A nanobody against an arachnid CDGSH iron-binding protein

The nanobody in this design run covers a patch of loops, a short helix and neighbouring strands on an arachnid protein with a CDGSH-type iron-binding zinc finger domain. None of these nanobodies has been made or assayed, so every structure and outcome here is computed rather than measured.

Target sequence: MPGNQEIYLNYLPWATTAIAVGYAIYMTLKTSSEEKKNDKINTKIDLQNSKVVTTCDIEDVGTKSVYCRCWKSSTFPKCDGSHNKHNEETGDNVGPLIIQKK

Starting nanobody: QVQLQESGGGLVQPGGSLRLSCAASGRTSGIIFMSWFRQAPGKEREFVAVANWNDDSTFYADSVQGRFTVSRDDAKNTVYLQMNSLKPEDTAVYYCAIELFTDDDDVEQYWGQGTQVTVSA

Predicted complex (target, then binder):
């Protein structure tokens, strides 16, 4: 009769494969969970504040003012055109907010 | 319809300088930004610089900060890119782009055909 050693030899490659697959699944699930934590929109502006709020007096707008919606302007809250860099790097379609007095 | 004409490209030695021009023609009222991009062979297009038509501000990619200067001539609807201290990695096709208002408060973007800049010994 075939000994128990022949049965064990048939299962060893499968056992190591199952462990490797289980570890790969565990790592994939862990990585996916961590990616949810990185959905920050504001990565640059006043990060020490608990909330970034900007107020503008209507009298200060003048005839036309162009404001940032990409959160990357170096002249925030005014737009400096950095949405062009953001869009090129990410494939996004962000543009500014434009307020004008006719 | 807006058309962009780039010019000023060419072959230059490392450490040399070039000045690119991009003139906008057609329905050019309402310019917001004019900008420069570049694309090297086998690479993705990247942002280079932008001139703000509203407040004279400029913005640059980190890779060109301090070496390139963007400027404008409002009377000619023209943006310039002064490229100094050129390096072989600056070799690319340089594209001009424009963002401008329509009468409907929409923004349109147009692209030029590009001008070749080659930096080699």

Residues are numbered sequentially along each chain, without an antibody numbering scheme. Each step makes substitutions in the incumbent, the best nanobody so far, and is judged against it.

1. What happens with Phe33 to Leu and Glu99 to Asn? The binder's Phe33, in CDR1, rests against the target's Cys79, Asp80, Gly81 and His83. Its Glu99, in CDR3, hydrogen-bonds to the target's His83 and Asn84. Result: predicted affinity falls, and the variant cannot be placed reliably on the target. Losing the ring or the long acidic side chain could be responsible, but the pair does not tell us which.

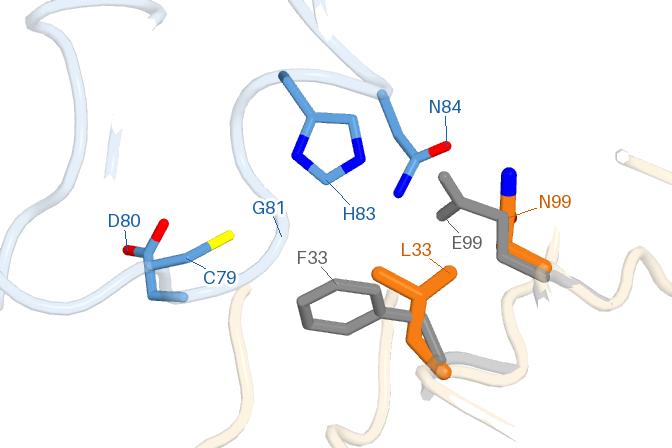
Phe33 to Leu and Glu99 to Asn, overlaid on the earlier pose near target Cys79 to Asn84, with old side chains gray, new ones orange and target residues blue. The close-ups each come from a single predicted structure, whose polar contacts are dashed; the description keeps to bonds found in a majority of the models.

2. How does Phe33 to His fare alone? This keeps a flat ring at the binder position facing the target's Cys79 to His83 stretch. Result: the substitution is expected to hurt, and no dependable pose emerges. Histidine is smaller and more polar than phenylalanine, which suggests that a ring alone is not enough here.

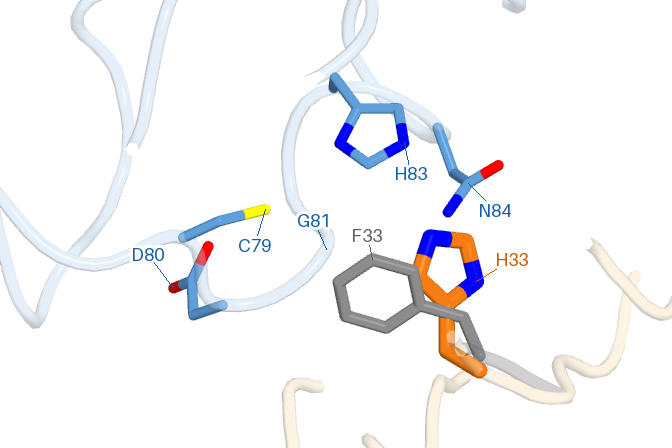
Phe33 to His, overlaid on the earlier pose beside target Cys79, Gly81 and His83.

3. What does Phe101 to Tyr do? This CDR3 ring lies against the target's Lys64 and Ile98. Result: the predicted effect is positive, and the variant becomes the incumbent. Tyr101 keeps the contact with target Ile98 but leaves Lys64, while the binder's Ile32 picks up target Val66. The new hydroxyl has no evident partner, so the benefit may come from a small resettling of the loops.

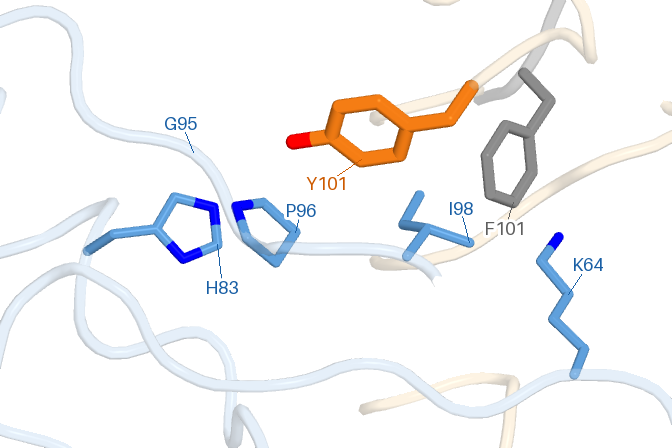
Phe101 to Tyr, with target Lys64, Pro96 and Ile98.

4. What follows from Phe33 to Asn with Phe59 to Glu? Phe33 covers the target loop around Gly81, and Phe59, in CDR2, touches the target's Asp80, Ser82 and Lys85. Result: predicted affinity falls sharply, and the binding position becomes uncertain. Two broad nonpolar surfaces disappear at once, and the new acid might also be repelled by target Asp80. Their separate costs are unknown.

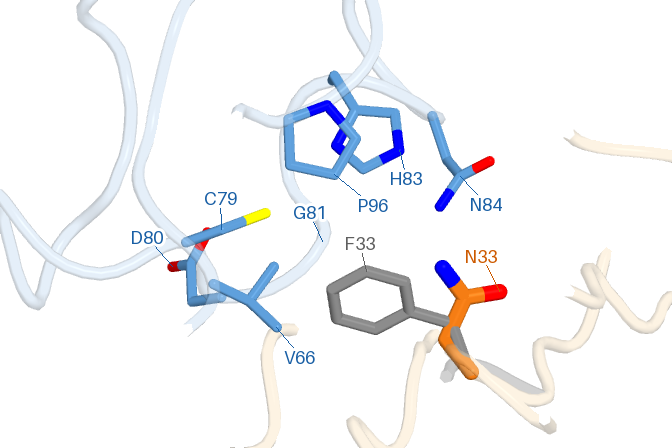
Phe33 to Asn, overlaid on the earlier pose near target Cys79, Asp80, Gly81 and His83.

5. What is the effect of Asp105 to Asn? This CDR3 residue has no lasting contact with the target in the incumbent. Result: the substitution is predicted to be harmless but no better, so Asp105 stays. The asparagine also finds no partner, and the binder's Ile32 loses touch with target Val66. The charge seems to matter little in this design.

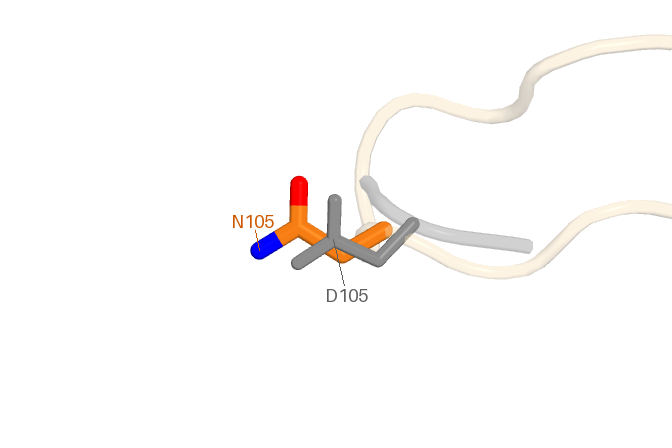
Asp105 to Asn, with no target residue near enough to draw.

6. How do Ser29 to Asp and Ile32 to Leu fare? Both are in CDR1, where Ser29 makes no regular target contact and Ile32 leans on the target's Val66. Result: predicted affinity rises substantially, and both substitutions enter the incumbent. Leu32 now meets target Ile98, the binder's Ser57 gains a contact with target Asp80, and Asp29 stays clear of the interface. Leucine's different branching may suit the nonpolar strand surface, though the credit belongs to the pair.

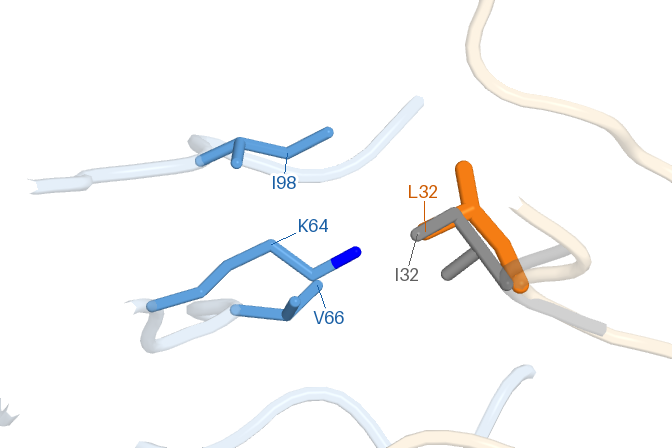
Ile32 to Leu, with target Lys64, Val66 and Ile98.

7. What happens with Glu99 to Phe? An aromatic ring replaces the binder carboxylate that hydrogen-bonds to the target's His83 and Asn84. Result: the predicted effect is strongly negative, with no trustworthy placement of the nanobody. Phenylalanine cannot take over those hydrogen bonds, and it probably leaves the target's polar groups unsatisfied.

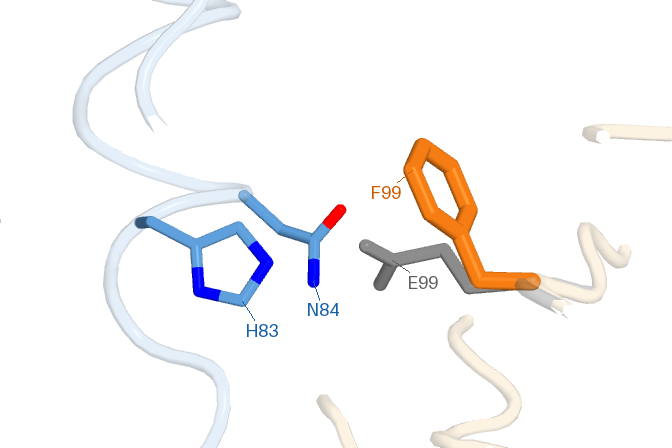
Phe replacing Glu99, overlaid on the earlier pose beside target His83 and Asn84.

8. What do Asn54 to Asp and Glu108 to Pro do together? In the incumbent, Asn54 of CDR2 touches the target's Val66, while Glu108 of CDR3 has no consistent partner. Result: the pair is expected to hurt and is dropped. Asp54 forms a salt bridge with target Lys64 and the binder's Gln109 hydrogen-bonds to target Asn84, but its Ser57 loses target Asp80. Pro108 makes no steady contact. An exposed salt bridge may be worth little, or proline may strain the loop, but the contacts do not settle it.

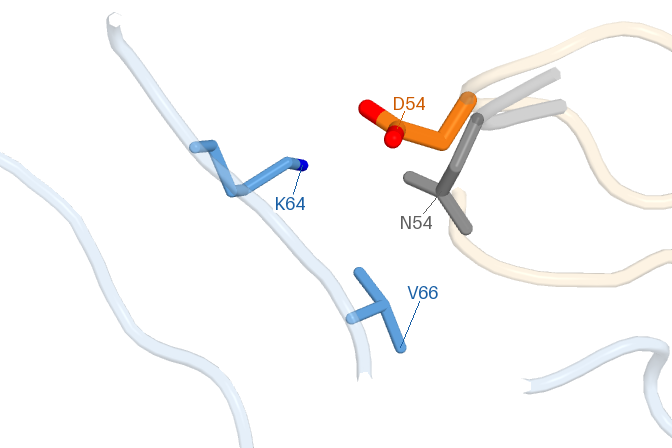
Asn54 to Asp, with target Lys64 and Val66.

9. What comes of Phe59 to Leu with Tyr101 to Lys? Phe59 spans the target's Asp80, Ser82 and Lys85. Tyr101 by now lies against the target's Ile98 and Gln100, hydrogen-bonding to the latter. Result: predicted affinity drops steeply. Leu59 reaches only target Ser82, and the binder's Ser57 slips off target Asp80. Lys101 still touches target Ile98 but brings its positive charge close to target Lys102. Reduced coverage and repulsion are both plausible causes.

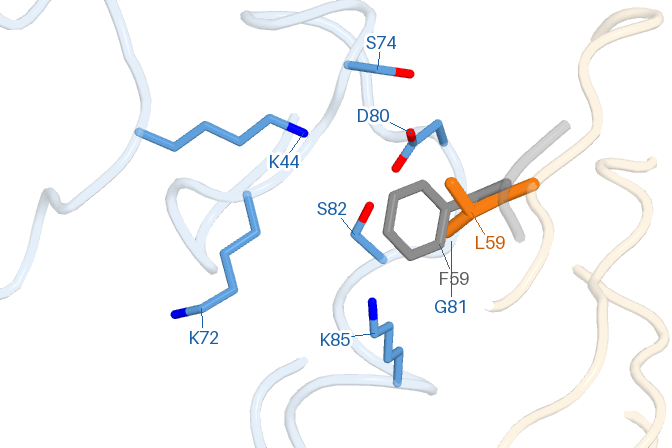
Phe59 to Leu, with target residues including Asp80, Ser82 and Lys85.

10. How does CDR2 respond to Asn54 to Ser and Ser57 to His? Asn54 contacts the target's Val66, and Ser57 its Asp80. Result: the combination is predicted to be very harmful. Ser54 no longer holds any target contact, whereas His57 hydrogen-bonds to target Ser74 and touches Thr75 and Asp80. These additions evidently do not compensate, and the contacts alone do not explain so large a loss.

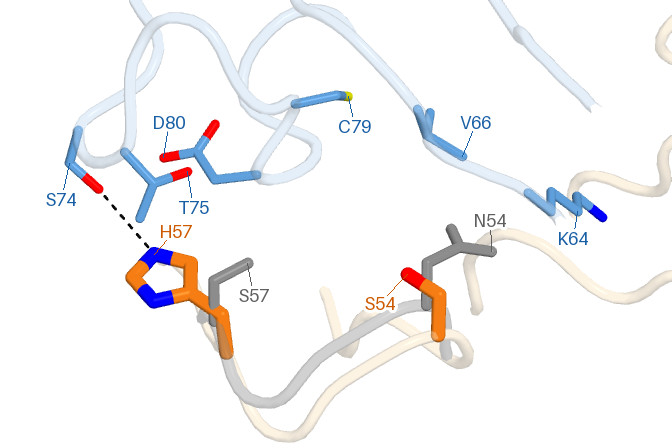
Ser57 to His and Asn54 to Ser, with target Val66, Ser74, Thr75 and Asp80.

11. What about Leu32 to Asp with Phe33 to Tyr? These CDR1 neighbours cover the target's Ile98 and its Cys79 to His83 stretch, respectively. Result: the predicted effect is heavily negative, and the pose cannot be trusted. A charge is probably a poor match for isoleucine, and the added hydroxyl may lack room. Tyrosine is not tested alone, so its share is unclear.

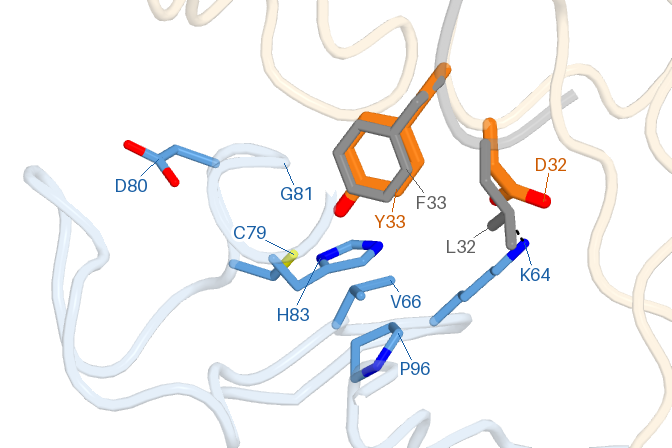
Phe33 to Tyr and Leu32 to Asp, with target Val66, Cys79, Gly81 and His83.

12. What does Phe33 to Ile do? The binder residue over target Cys79, Asp80, Gly81 and His83 stays nonpolar but becomes branched. Result: predicted affinity falls a long way, without a convincing pose. Taken with the histidine variant, this suggests the site needs a side chain that is both flat and nonpolar.

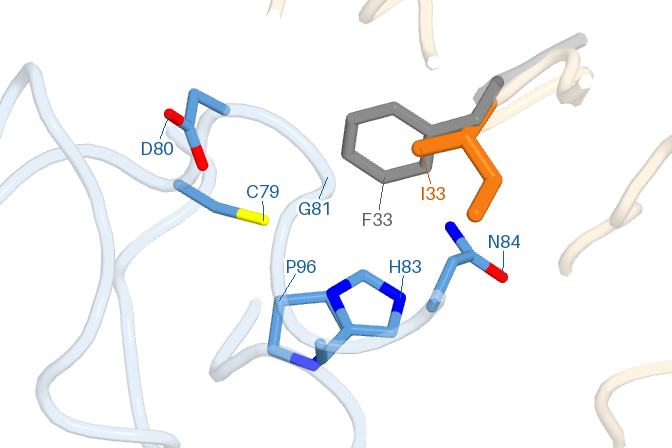
Phe33 to Ile, overlaid on the earlier pose beside target Cys79, Gly81 and His83.

13. How do Val50 to Leu and Glu99 to Gln fare? Val50, in CDR2, sits against the target's Gly81, and Glu99 bonds to its His83 and Asn84. Result: the pair is expected to hurt badly, and the model settles on no reliable complex. Leucine may crowd the target backbone, while glutamine keeps glutamate's reach but lacks its charge. Either could be the cause.

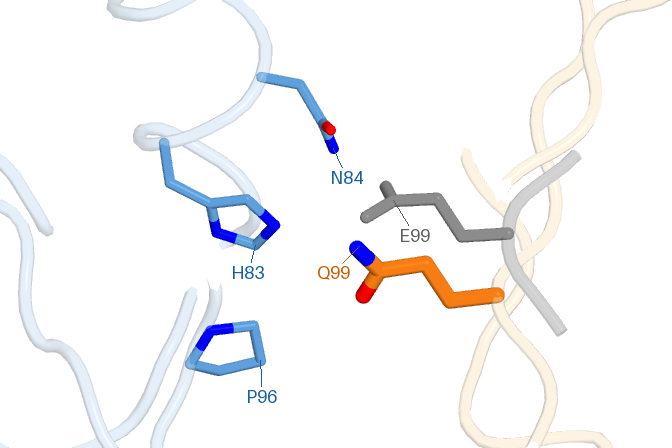
Glu99 to Gln, with target His83, Asn84 and Pro96.

14. What is the effect of Val50 to Gln alone? A longer, polar side chain replaces the valine facing target Gly81. Result: the substitution is predicted to be severely harmful, leaving the pose in doubt. Glycine lets a partner approach the backbone closely, so there is probably little space for anything longer than valine. That would also fit the leucine variant.

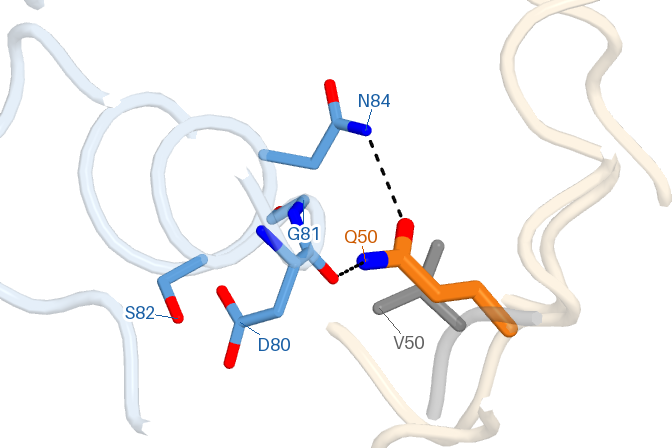
Val50 to Gln, with target Asp80, Gly81, Ser82 and Asn84.

15. What happens when Leu32 to Phe accompanies Phe33 to Leu? This swaps the binder side chains that meet target Ile98 and the target loop around Gly81. Result: predicted affinity falls markedly, and no credible pose is found. The composition is unchanged, so placement appears to matter: a ring at 32 does not seem to stand in for one at 33.

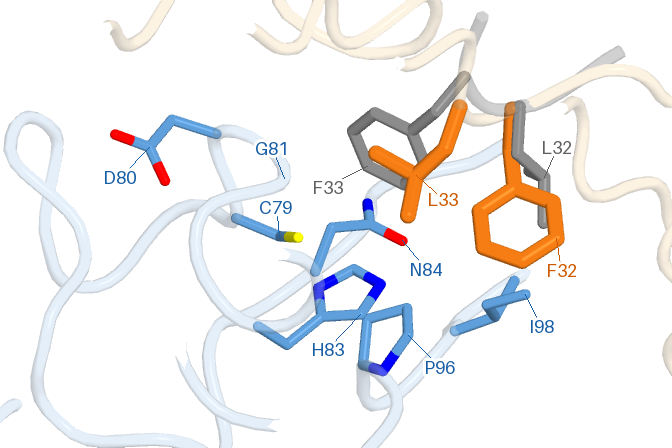
Phe33 to Leu and Leu32 to Phe, overlaid on the earlier pose near target Gly81, His83 and Ile98.

16. What follows from Asn52 to Trp and Asn54 to Tyr? In CDR2, Asn52 hydrogen-bonds to the backbone of target Cys79, and Asn54 touches target Val66. Result: the predicted effect is strongly negative, and the nanobody shifts. Trp52 keeps the Cys79 bond and meets target Thr75 and Lys78, while Tyr54 touches target Lys64 and makes a backbone hydrogen bond to Thr63. Other contacts form too, including a salt bridge from binder Asp55 to target Lys78. However, the binder's Phe33 loses target His83, and its framework Phe37 and Arg45 no longer press against target Glu88. The bulky rings probably lever the nanobody out of its better fit.

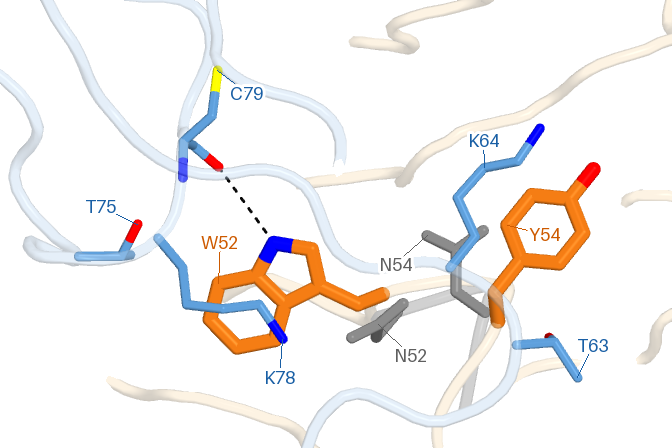
Asn52 to Trp and Asn54 to Tyr, with the old binder overlaid on the new pose near target Thr63, Lys64, Thr75, Lys78 and Cys79.

17. What does Glu99 to Ala do? It trims the binder's partner for target His83 and Asn84 to a methyl group. Result: predicted affinity falls sharply, with no well-defined placement. Since a small replacement fails just as a bulky one does, the likely problem is the missing carboxylate and its hydrogen bonds.

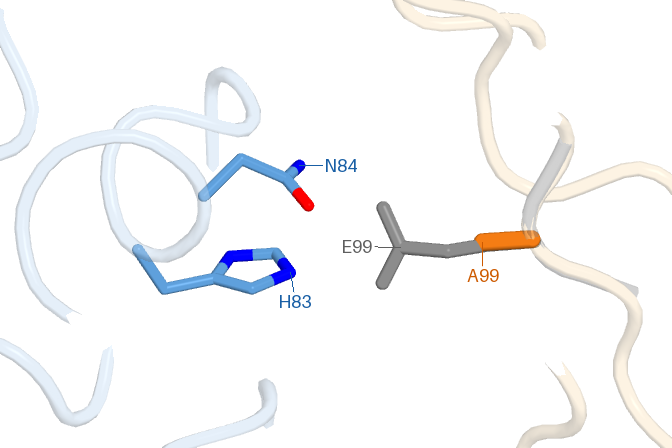
Glu99 to Ala, overlaid on the earlier pose beside target His83 and Asn84.

18. How do Asn52 to Ser and Tyr101 to Leu fare? Asn52 bonds to the backbone of target Cys79, while Tyr101 touches target Ile98 and Gln100 and hydrogen-bonds to the latter. Result: the pair is predicted to be helpful and becomes the incumbent. Ser52 has no persistent contact, Leu101 keeps only target Ile98, and the binder's Asp105 gains a salt bridge with target Lys102. The smaller leucine may let CDR3 settle closer, though neither substitution is isolated.

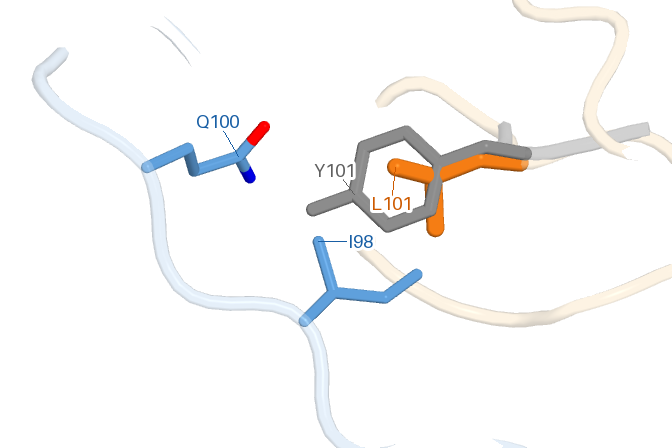
Tyr101 to Leu, with target Ile98 and Gln100.

The design from step 18 is the best overall. Relative to the start, it carries Ser29 to Asp, Ile32 to Leu, Asn52 to Ser and Phe101 to Leu. Its predicted affinity is much higher, although confidence in the modelled interface is only moderate.

Final nanobody: QVQLQESGGGLVQPGGSLRLSCAASGRTDGILFMSWFRQAPGKEREFVAVASWNDDSTFYADSVQGRFTVSRDDAKNTVYLQMNSLKPEDTAVYYCAIELLTDDDDVEQYWGQGTQVTVSA

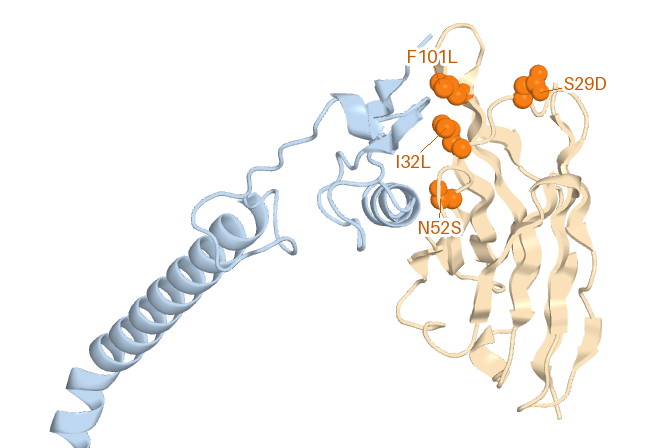
The final complex, with the target pale blue, the binder pale orange and side chains that differ from the start as orange spheres.

So what does this target want? Around its Cys79 to Asn84 stretch, the predictions favor a flat, nonpolar Phe33 on the binder, a compact Val50 against target Gly81, and Glu99 hydrogen-bonding to target His83 and Asn84. They also favor keeping the binder's broad Phe59 over target Asp80, Ser82 and Lys85, although it was only changed in pairs. The framework, never varied, supplies Phe47 against target Asn84 and Lys85, and Phe37 and Arg45 against target Glu88, the arginine through a salt bridge.

There is more freedom along the target's strands. The best model places binder Leu32 and Leu101 on target Ile98, Asn54 on target Val66, and Asp105 between target Gln100 and Lys102. The binder's Ser57 rests on target Asp80, and the hydrogen bond from position 52 appears dispensable.

The predictions argue against replacing the binder's Phe33 or Glu99, or lengthening Val50. On evidence from paired substitutions, they also discourage an acid at 32, a positive charge at 101, and large rings at both 52 and 54. Extra contacts at the edge are not expected to pay off when they disturb this core.